The target is a SnoaL-like domain-containing protein from Gammaproteobacteria.

Target sequence: MNELDARIQRLEDIEQIRQLKARYFHNCDRKNISAIKRCFCPGAVHIDYGALGVFSSREDFLALYEELACHDHIVDMHHGQNAQIQWQTTTTASATWDLYFHQIDQQNKTLTQLAGYYEDEYLKQDGHWQIKRTVFRVTSTCLVQMDDTKLQLLFAGKQAPAP

Starting binder: MSERERQKKLIKARRKFIRFLEKQIKKVDNEDVKAFLIVLQSDFMFGSPPFNSEELKEYVKQFNNVDKKDKKIAKKVLKKFEKLMKKYQAQ

Here is the predicted structure of the unmutated complex.
């Protein structure tokens, strides 16, 4: 592979990784389990979402995700921003992402606004990039209870980092 | 027990606690108790709990003057939280 072809391949891989993370968030918001599943490598992976849990497979994560998030009264928004993607080899890459997330719970009548960051590792297999390792940490949360006439702040603050 | 099996066990326990909180939130009438349960559930879903077991005991004491049903719910939540924290050995 000549130098120009290698540079083009790197840029294409970086764009494909951006699209991968966008598909993950898009399908989380739309509760599309099969599409979320395809964003992760099959077999052994590392998914560390802090207090939510640490999972060694996409199946274990998605079982919990379906139970917690896949309800009509739960309305999610995931917007990933500030991607810093490091292409490592033709088949490996890493990235950090900032997350702006909100969740409306129509049953408890709450709005959660949450900030955090991802530390990701990706693997390219059969021409497709997938998440091999992802770590998410919350940096701040704002939880508001809503009624017809007012908003009531229930919690706002930073999450302590893990030791 | 393998590390994978241990992690699956912890995930199940956390999931059961989140589910238990959701049921209690629906039963509670007192708005301060309900807000407390929603905050605790949110912390378990999105981040680390803000309390250790002793801090939570102190927090639950503020509900001594609510009606008996909601006070019982708050104490039951405390007991299940303490059991869960022992599994994590985080206290």

Every structure and outcome here is a computed prediction, and none has been tested experimentally.

## Q7E

What does Q7E do in the binder's first helix, where Gln7, like the whole starting design, has no reliably placed contacts? Predicted binding is about the same, so the starting design remains the baseline. Glu7 only grazes target Val54, probably too lightly to matter.

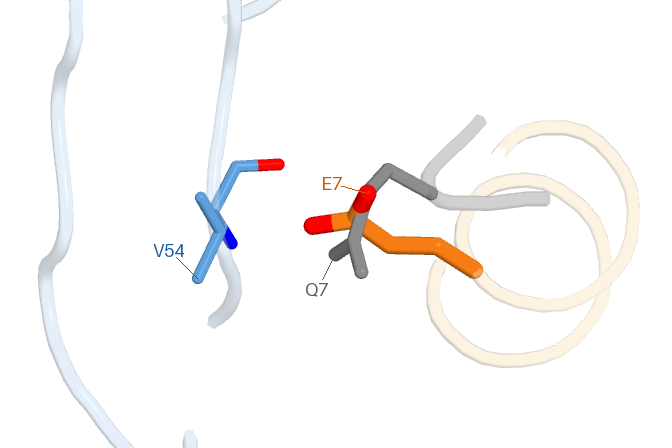
Q7E beside target Val54, with the old side chain gray, the new one orange and the target blue. Here and below, any dashes link polar atoms that lie close in one sampled model; a bond that most other predictions lack is treated as absent in the text.

## I18E, K26Y and S42Q

Binder Ile18, Lys26 and Ser42 likewise lack defined partners, so how do I18E, K26Y and S42Q fare? The mutant is predicted to bind worse and is dropped. It finds no settled position on the target, leaving the loss unexplained.

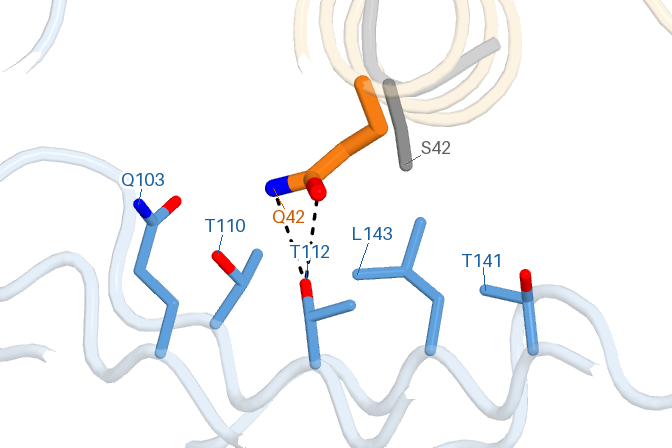
S42Q with target Thr112, Thr141 and Leu143.

## Q7K, R19A and F46Y

What about Q7K, R19A and F46Y, again at binder positions without dependable contacts? The result is a predicted loss, and the baseline stays. The docking remains too uncertain to suggest a cause.

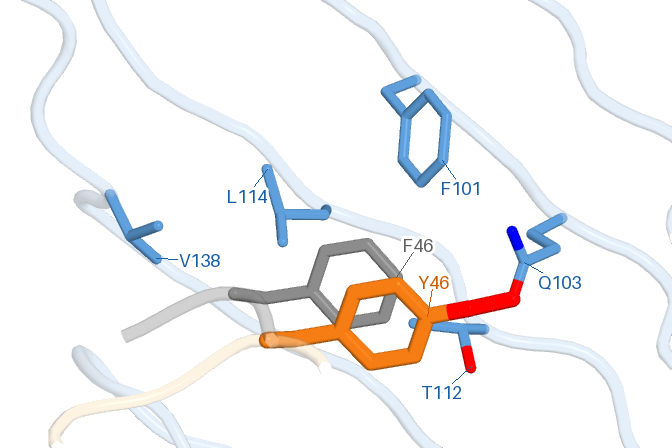
F46Y with target Phe101, Thr112 and Leu114.

## R14K

Does R14K, trading the binder's unplaced Arg14 for a shorter positive side chain, make a difference? It brings a predicted gain and becomes the baseline. Lys14 hydrogen-bonds to the backbone of target Ala51. Since the charge is unchanged, lysine's compact tip may simply fit here better than arginine's broad one.

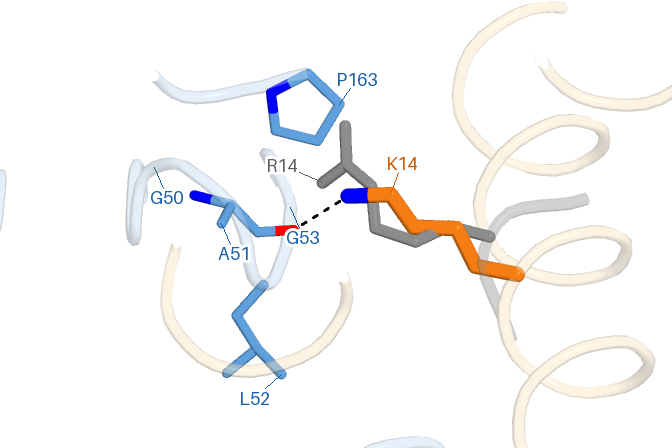
R14K with target Ala51, Leu52 and Gly53.

## I11V, I38L and Y59R

Binder Ile11 rests on target Phe55, Ile38 meets target Asn108 and Thr110, and Tyr59 has no lasting partner. What follows from I11V, I38L and Y59R?

The predicted gain is large, and all three swaps carry forward. Val11 keeps its contact, Arg59 stays unengaged, and Leu38 additionally reaches target Gln145 and Leu154. Binder Gln7 and Glu22 gain hydrogen bonds to the target's Ser56 backbone and Asn108, respectively. Leucine branches farther out than isoleucine and may fill this patch better, though no swap is tested separately.

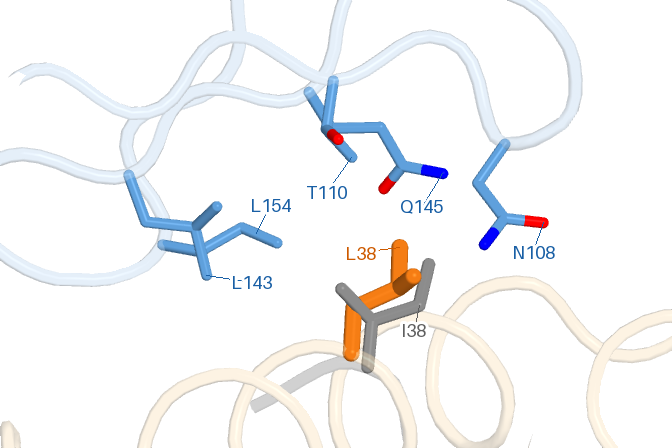
I38L among target Asn108, Thr110, Gln145 and Leu154.

## S48I

The binder's loop residue Ser48 hydrogen-bonds to target Thr141. What happens when S48I makes it nonpolar? This mutant is predicted to bind worse, so serine stays. Ile48 lies against target Thr141 and Phe155 but cannot replace the hydroxyl's bond, and binder Lys14 loses a hydrogen bond to the target's Leu52 backbone. The new packing apparently fails to repay those costs.

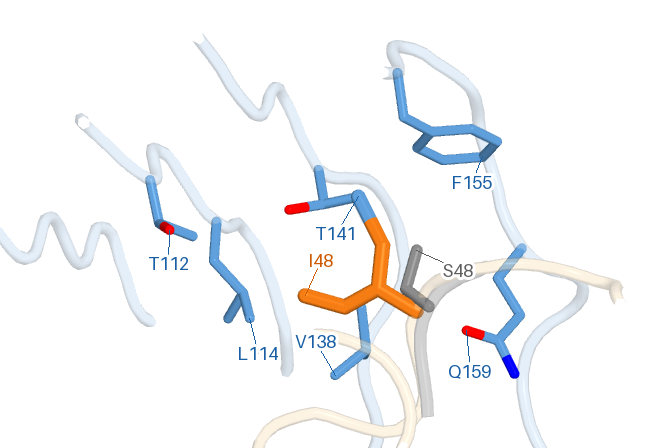
S48I with target Thr141 and Phe155.

## Q7E, S42H and S48I

Binder Gln7 hydrogen-bonds to target Ser56, Ser42 skims target Thr141 and Leu143, and Ser48 bonds to that same threonine. How do Q7E, S42H and S48I behave together?

They give a predicted gain and form the new baseline. Glu7 keeps the bonds to target Ser56 and settles against Phe55 and Asp60, despite the latter's matching charge. His42 contacts target Thr112, Thr141 and Leu143, hydrogen-bonding to Thr141, while Ile48 spreads over target Val138, Thr141, Phe155 and Gln159.

Alone, Q7E was neutral in the starting design and S48I was a predicted loss. Histidine may supply the bond that Ser48 gives up, making the isoleucine affordable, but its contribution is never isolated.

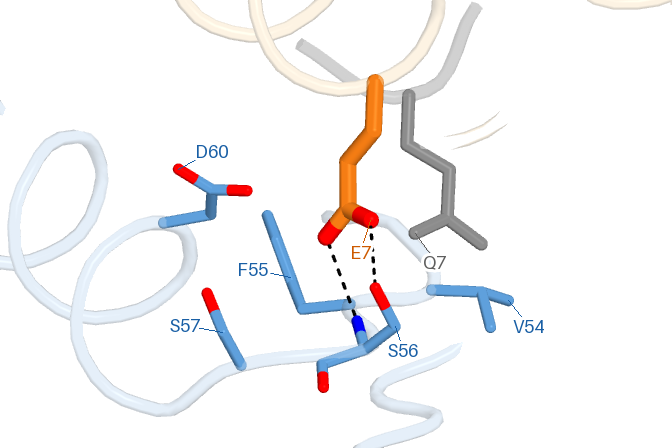
Q7E with target Phe55, Ser56 and Asp60.

## R4P, D43E and N52T

Binder Arg4 and Asn52 have no consistent target contact, and Asp43 only brushes target Ala51. Do R4P, D43E and N52T matter? They produce a predicted loss and are discarded. Their own contacts are unchanged, while target Phe155 trades binder Pro49 for Pro50. That explains little, although proline could disturb the start of the first helix.

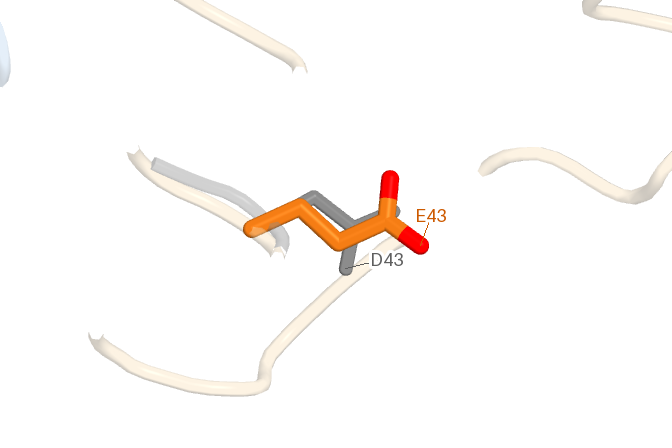
D43E, with no target residue near enough to draw.

## E7N, R15K and F44I

Binder Glu7 bonds to target Ser56, and Phe44 grazes target Ala51. Binder Arg15 touches target Leu64, forms a salt bridge with Glu67 and hydrogen-bonds to the Ala63 backbone. Where do E7N, R15K and F44I lead?

Predicted binding worsens, and the baseline holds. Asn7 merely skims target Val54, Ile44 remains peripheral, and Lys15 keeps its packing but loses both polar links. The shorter side chains at 7 and 15 may fall short of their partners.

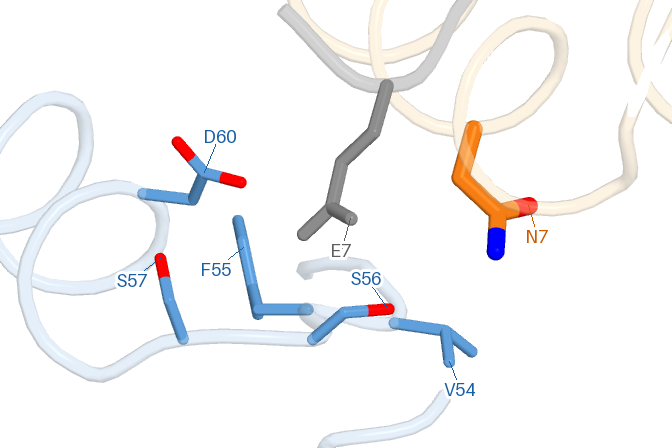
E7N with target Val54, Ser56 and Asp60.

## I18Y, R19E and I25V

Binder Ile18 sits against target Glu67 and Leu68, Arg19 pairs with that glutamate, and Ile25 brushes target Asn108. What comes of I18Y, R19E and I25V? A large predicted loss rules them out. Tyr18 retains only target Leu68, and Val25 changes little. Glu19 replaces a salt bridge with neighboring negative charges, a plausible source of the damage.

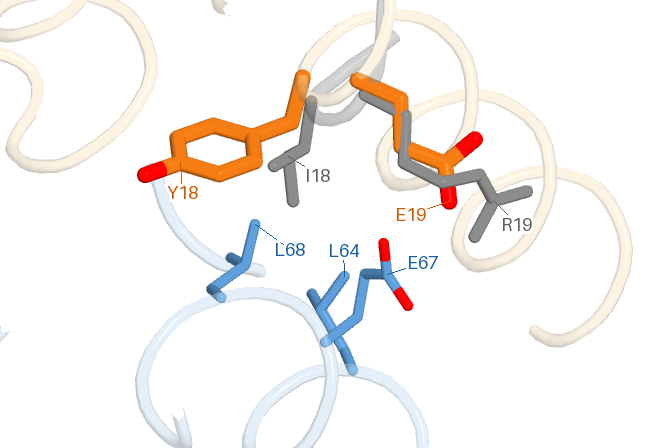
I18Y and R19E with target Leu64, Glu67 and Leu68.

## E7F, R19K and V39A

With binder Glu7 bonded to target Ser56, Arg19 paired with target Glu67 and Val39 against target Leu154, what do E7F, R19K and V39A do?

The mutant is predicted to bind far worse and is set aside. Lys19 preserves the salt bridge, but Phe7 shifts to target Gly53 and Val54 without hydrogen bonds, and Ala39 loses target Leu154. Binder Val11, Lys14 and Arg15 also shed contacts, suggesting a displaced first helix.

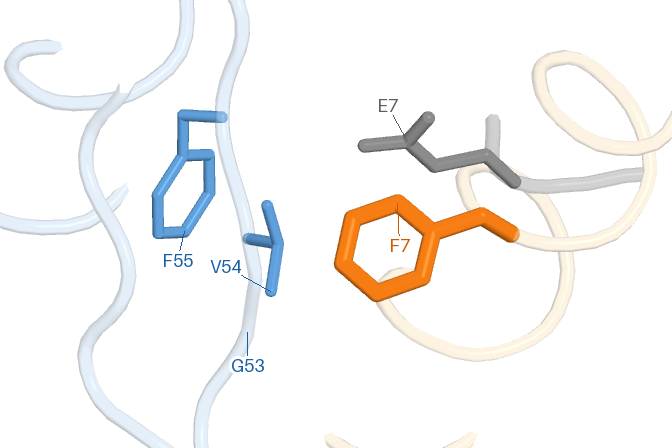
E7F with target Gly53, Val54 and Phe55, the old binder overlaid on the new pose.

## R15Y, K34I and H42Y

Binder Arg15 links to target Ala63 and Glu67, Lys34 grazes target Gln145, and His42 bonds to target Thr141. How does the interface take R15Y, K34I and H42Y?

The predicted loss is large, so none is kept. Tyr42 and Ile34 reproduce the old contacts. Tyr15 leans on target Leu64 and Leu68 without arginine's polar links, and binder Glu7 loses its bonds to target Ser56. The trouble therefore seems to lie along the first helix.

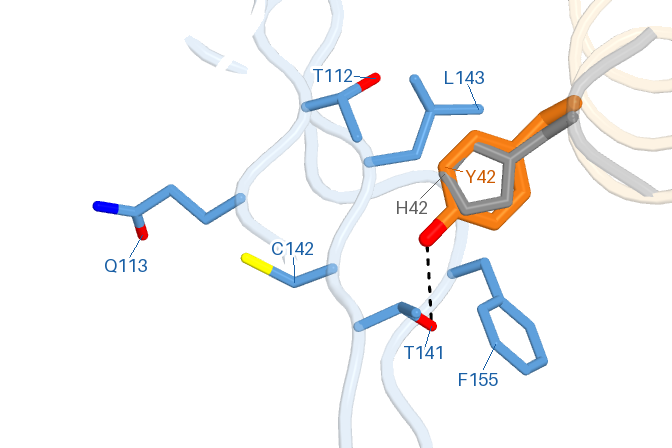
H42Y with target Thr112, Thr141 and Leu143.

## E22T, K26E and H42S

Binder Glu22 bonds to target Asn108 near Asp105, Lys26 skims target Gln107, and His42 covers the patch around target Thr141. What is the effect of E22T, K26E and H42S?

Predicted binding falls sharply, leaving the baseline in place. Glu26 gains a hydrogen bond to target Gln107, but Thr22 disengages, Ser42 only brushes target Leu143, and binder Glu7 loses packing. The smaller residues probably leave gaps.

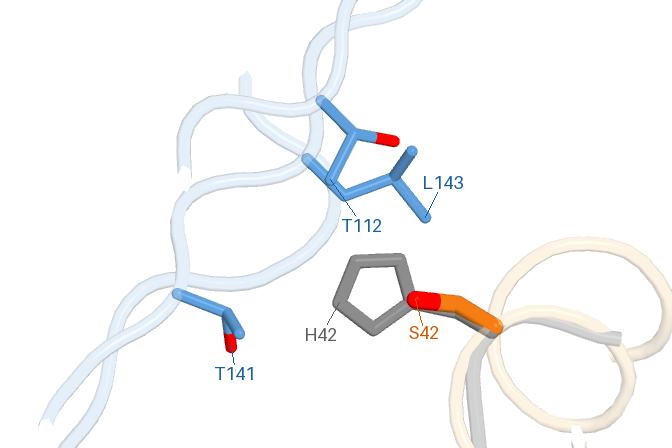
H42S with target Thr112, Thr141 and Leu143.

## E22D, L38K and Q41E

Target Asn108 bonds to binder Glu22, supports Leu38 and lightly touches Gln41. What if E22D, L38K and Q41E change all three?

This is a large predicted loss, and the swaps are dropped. Asp22 loses its bond, although Lys38 and Glu41 both hydrogen-bond to target Asn108, and Lys38 also to target Gln145. Binder Glu7 again loses packing. Partly burying new charges may cost more than those bonds return.

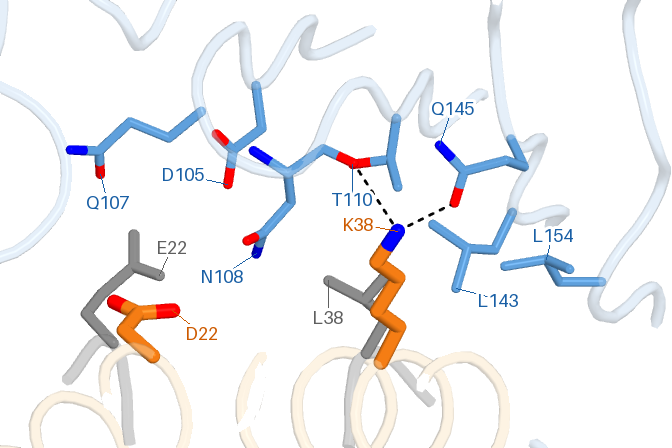
L38K and E22D with target Asp105, Asn108, Gln145 and Leu154.

## Q41R

Given that binder Gln41 hardly touches target Asn108, what does Q41R do alone? It is predicted to bind far worse, so glutamine stays. Arg41 just reaches target Asp105, while distant binder Glu7 loses packing against target Ser56 and Asp60. The binder may shift, but the local contacts do not explain so large a loss.

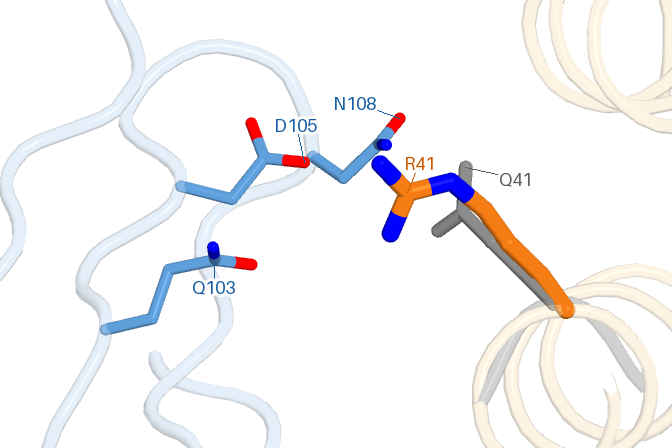
Q41R with target Gln103, Asp105 and Asn108.

## What the target wants

The best design carries Q7E, I11V, R14K, I38L, S42H, S48I and Y59R, and is predicted to bind far better than the start, with a confidently modelled interface.

Final binder: MSEREREKKLVKAKRKFIRFLEKQIKKVDNEDVKAFLLVLQHDFMFGIPPFNSEELKERVKQFNNVDKKDKKIAKKVLKKFEKLMKKYQAQ

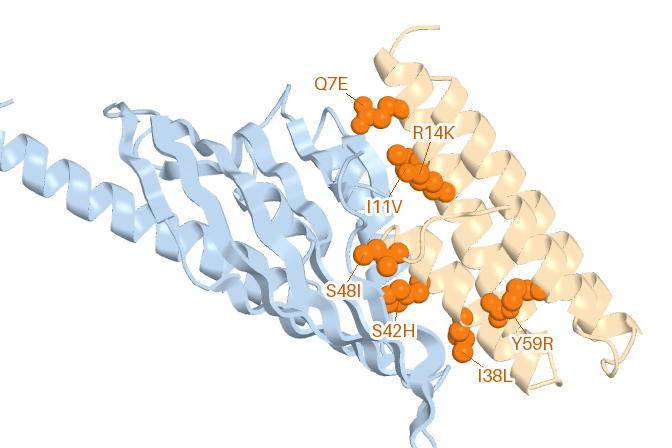
The final complex, with the target pale blue, the binder pale orange and changed side chains as orange spheres.

On the binder's first helix, the predictions favor glutamate or glutamine at 7 to bond with target Ser56, lysine at 14 for the target backbone, and positive residues facing the target's acids: Lys8 toward Asp60, and Arg15 and Arg19 toward Glu67. Binder Val11 and Ile18 cover target Phe55 and Leu68, while Glu22 reaches target Asn108.

On the second helix and following loop, they favor nonpolar Ala35, Leu38 and Val39 around target Leu154, Met45 on target Leu68, Phe46 against target Phe101 and Leu114, and Ile48 and Pro49 on target Phe155. Ile48 appears to need support, such as a histidine at 42 that both packs and hydrogen-bonds.

The predictions disfavor arginine at binder position 41. They also disfavor mutants that replace Arg15, make 19 negative, put a charge at 38, or shrink 7, 22, 39 or 42, though these lessons come from combined swaps and are less certain.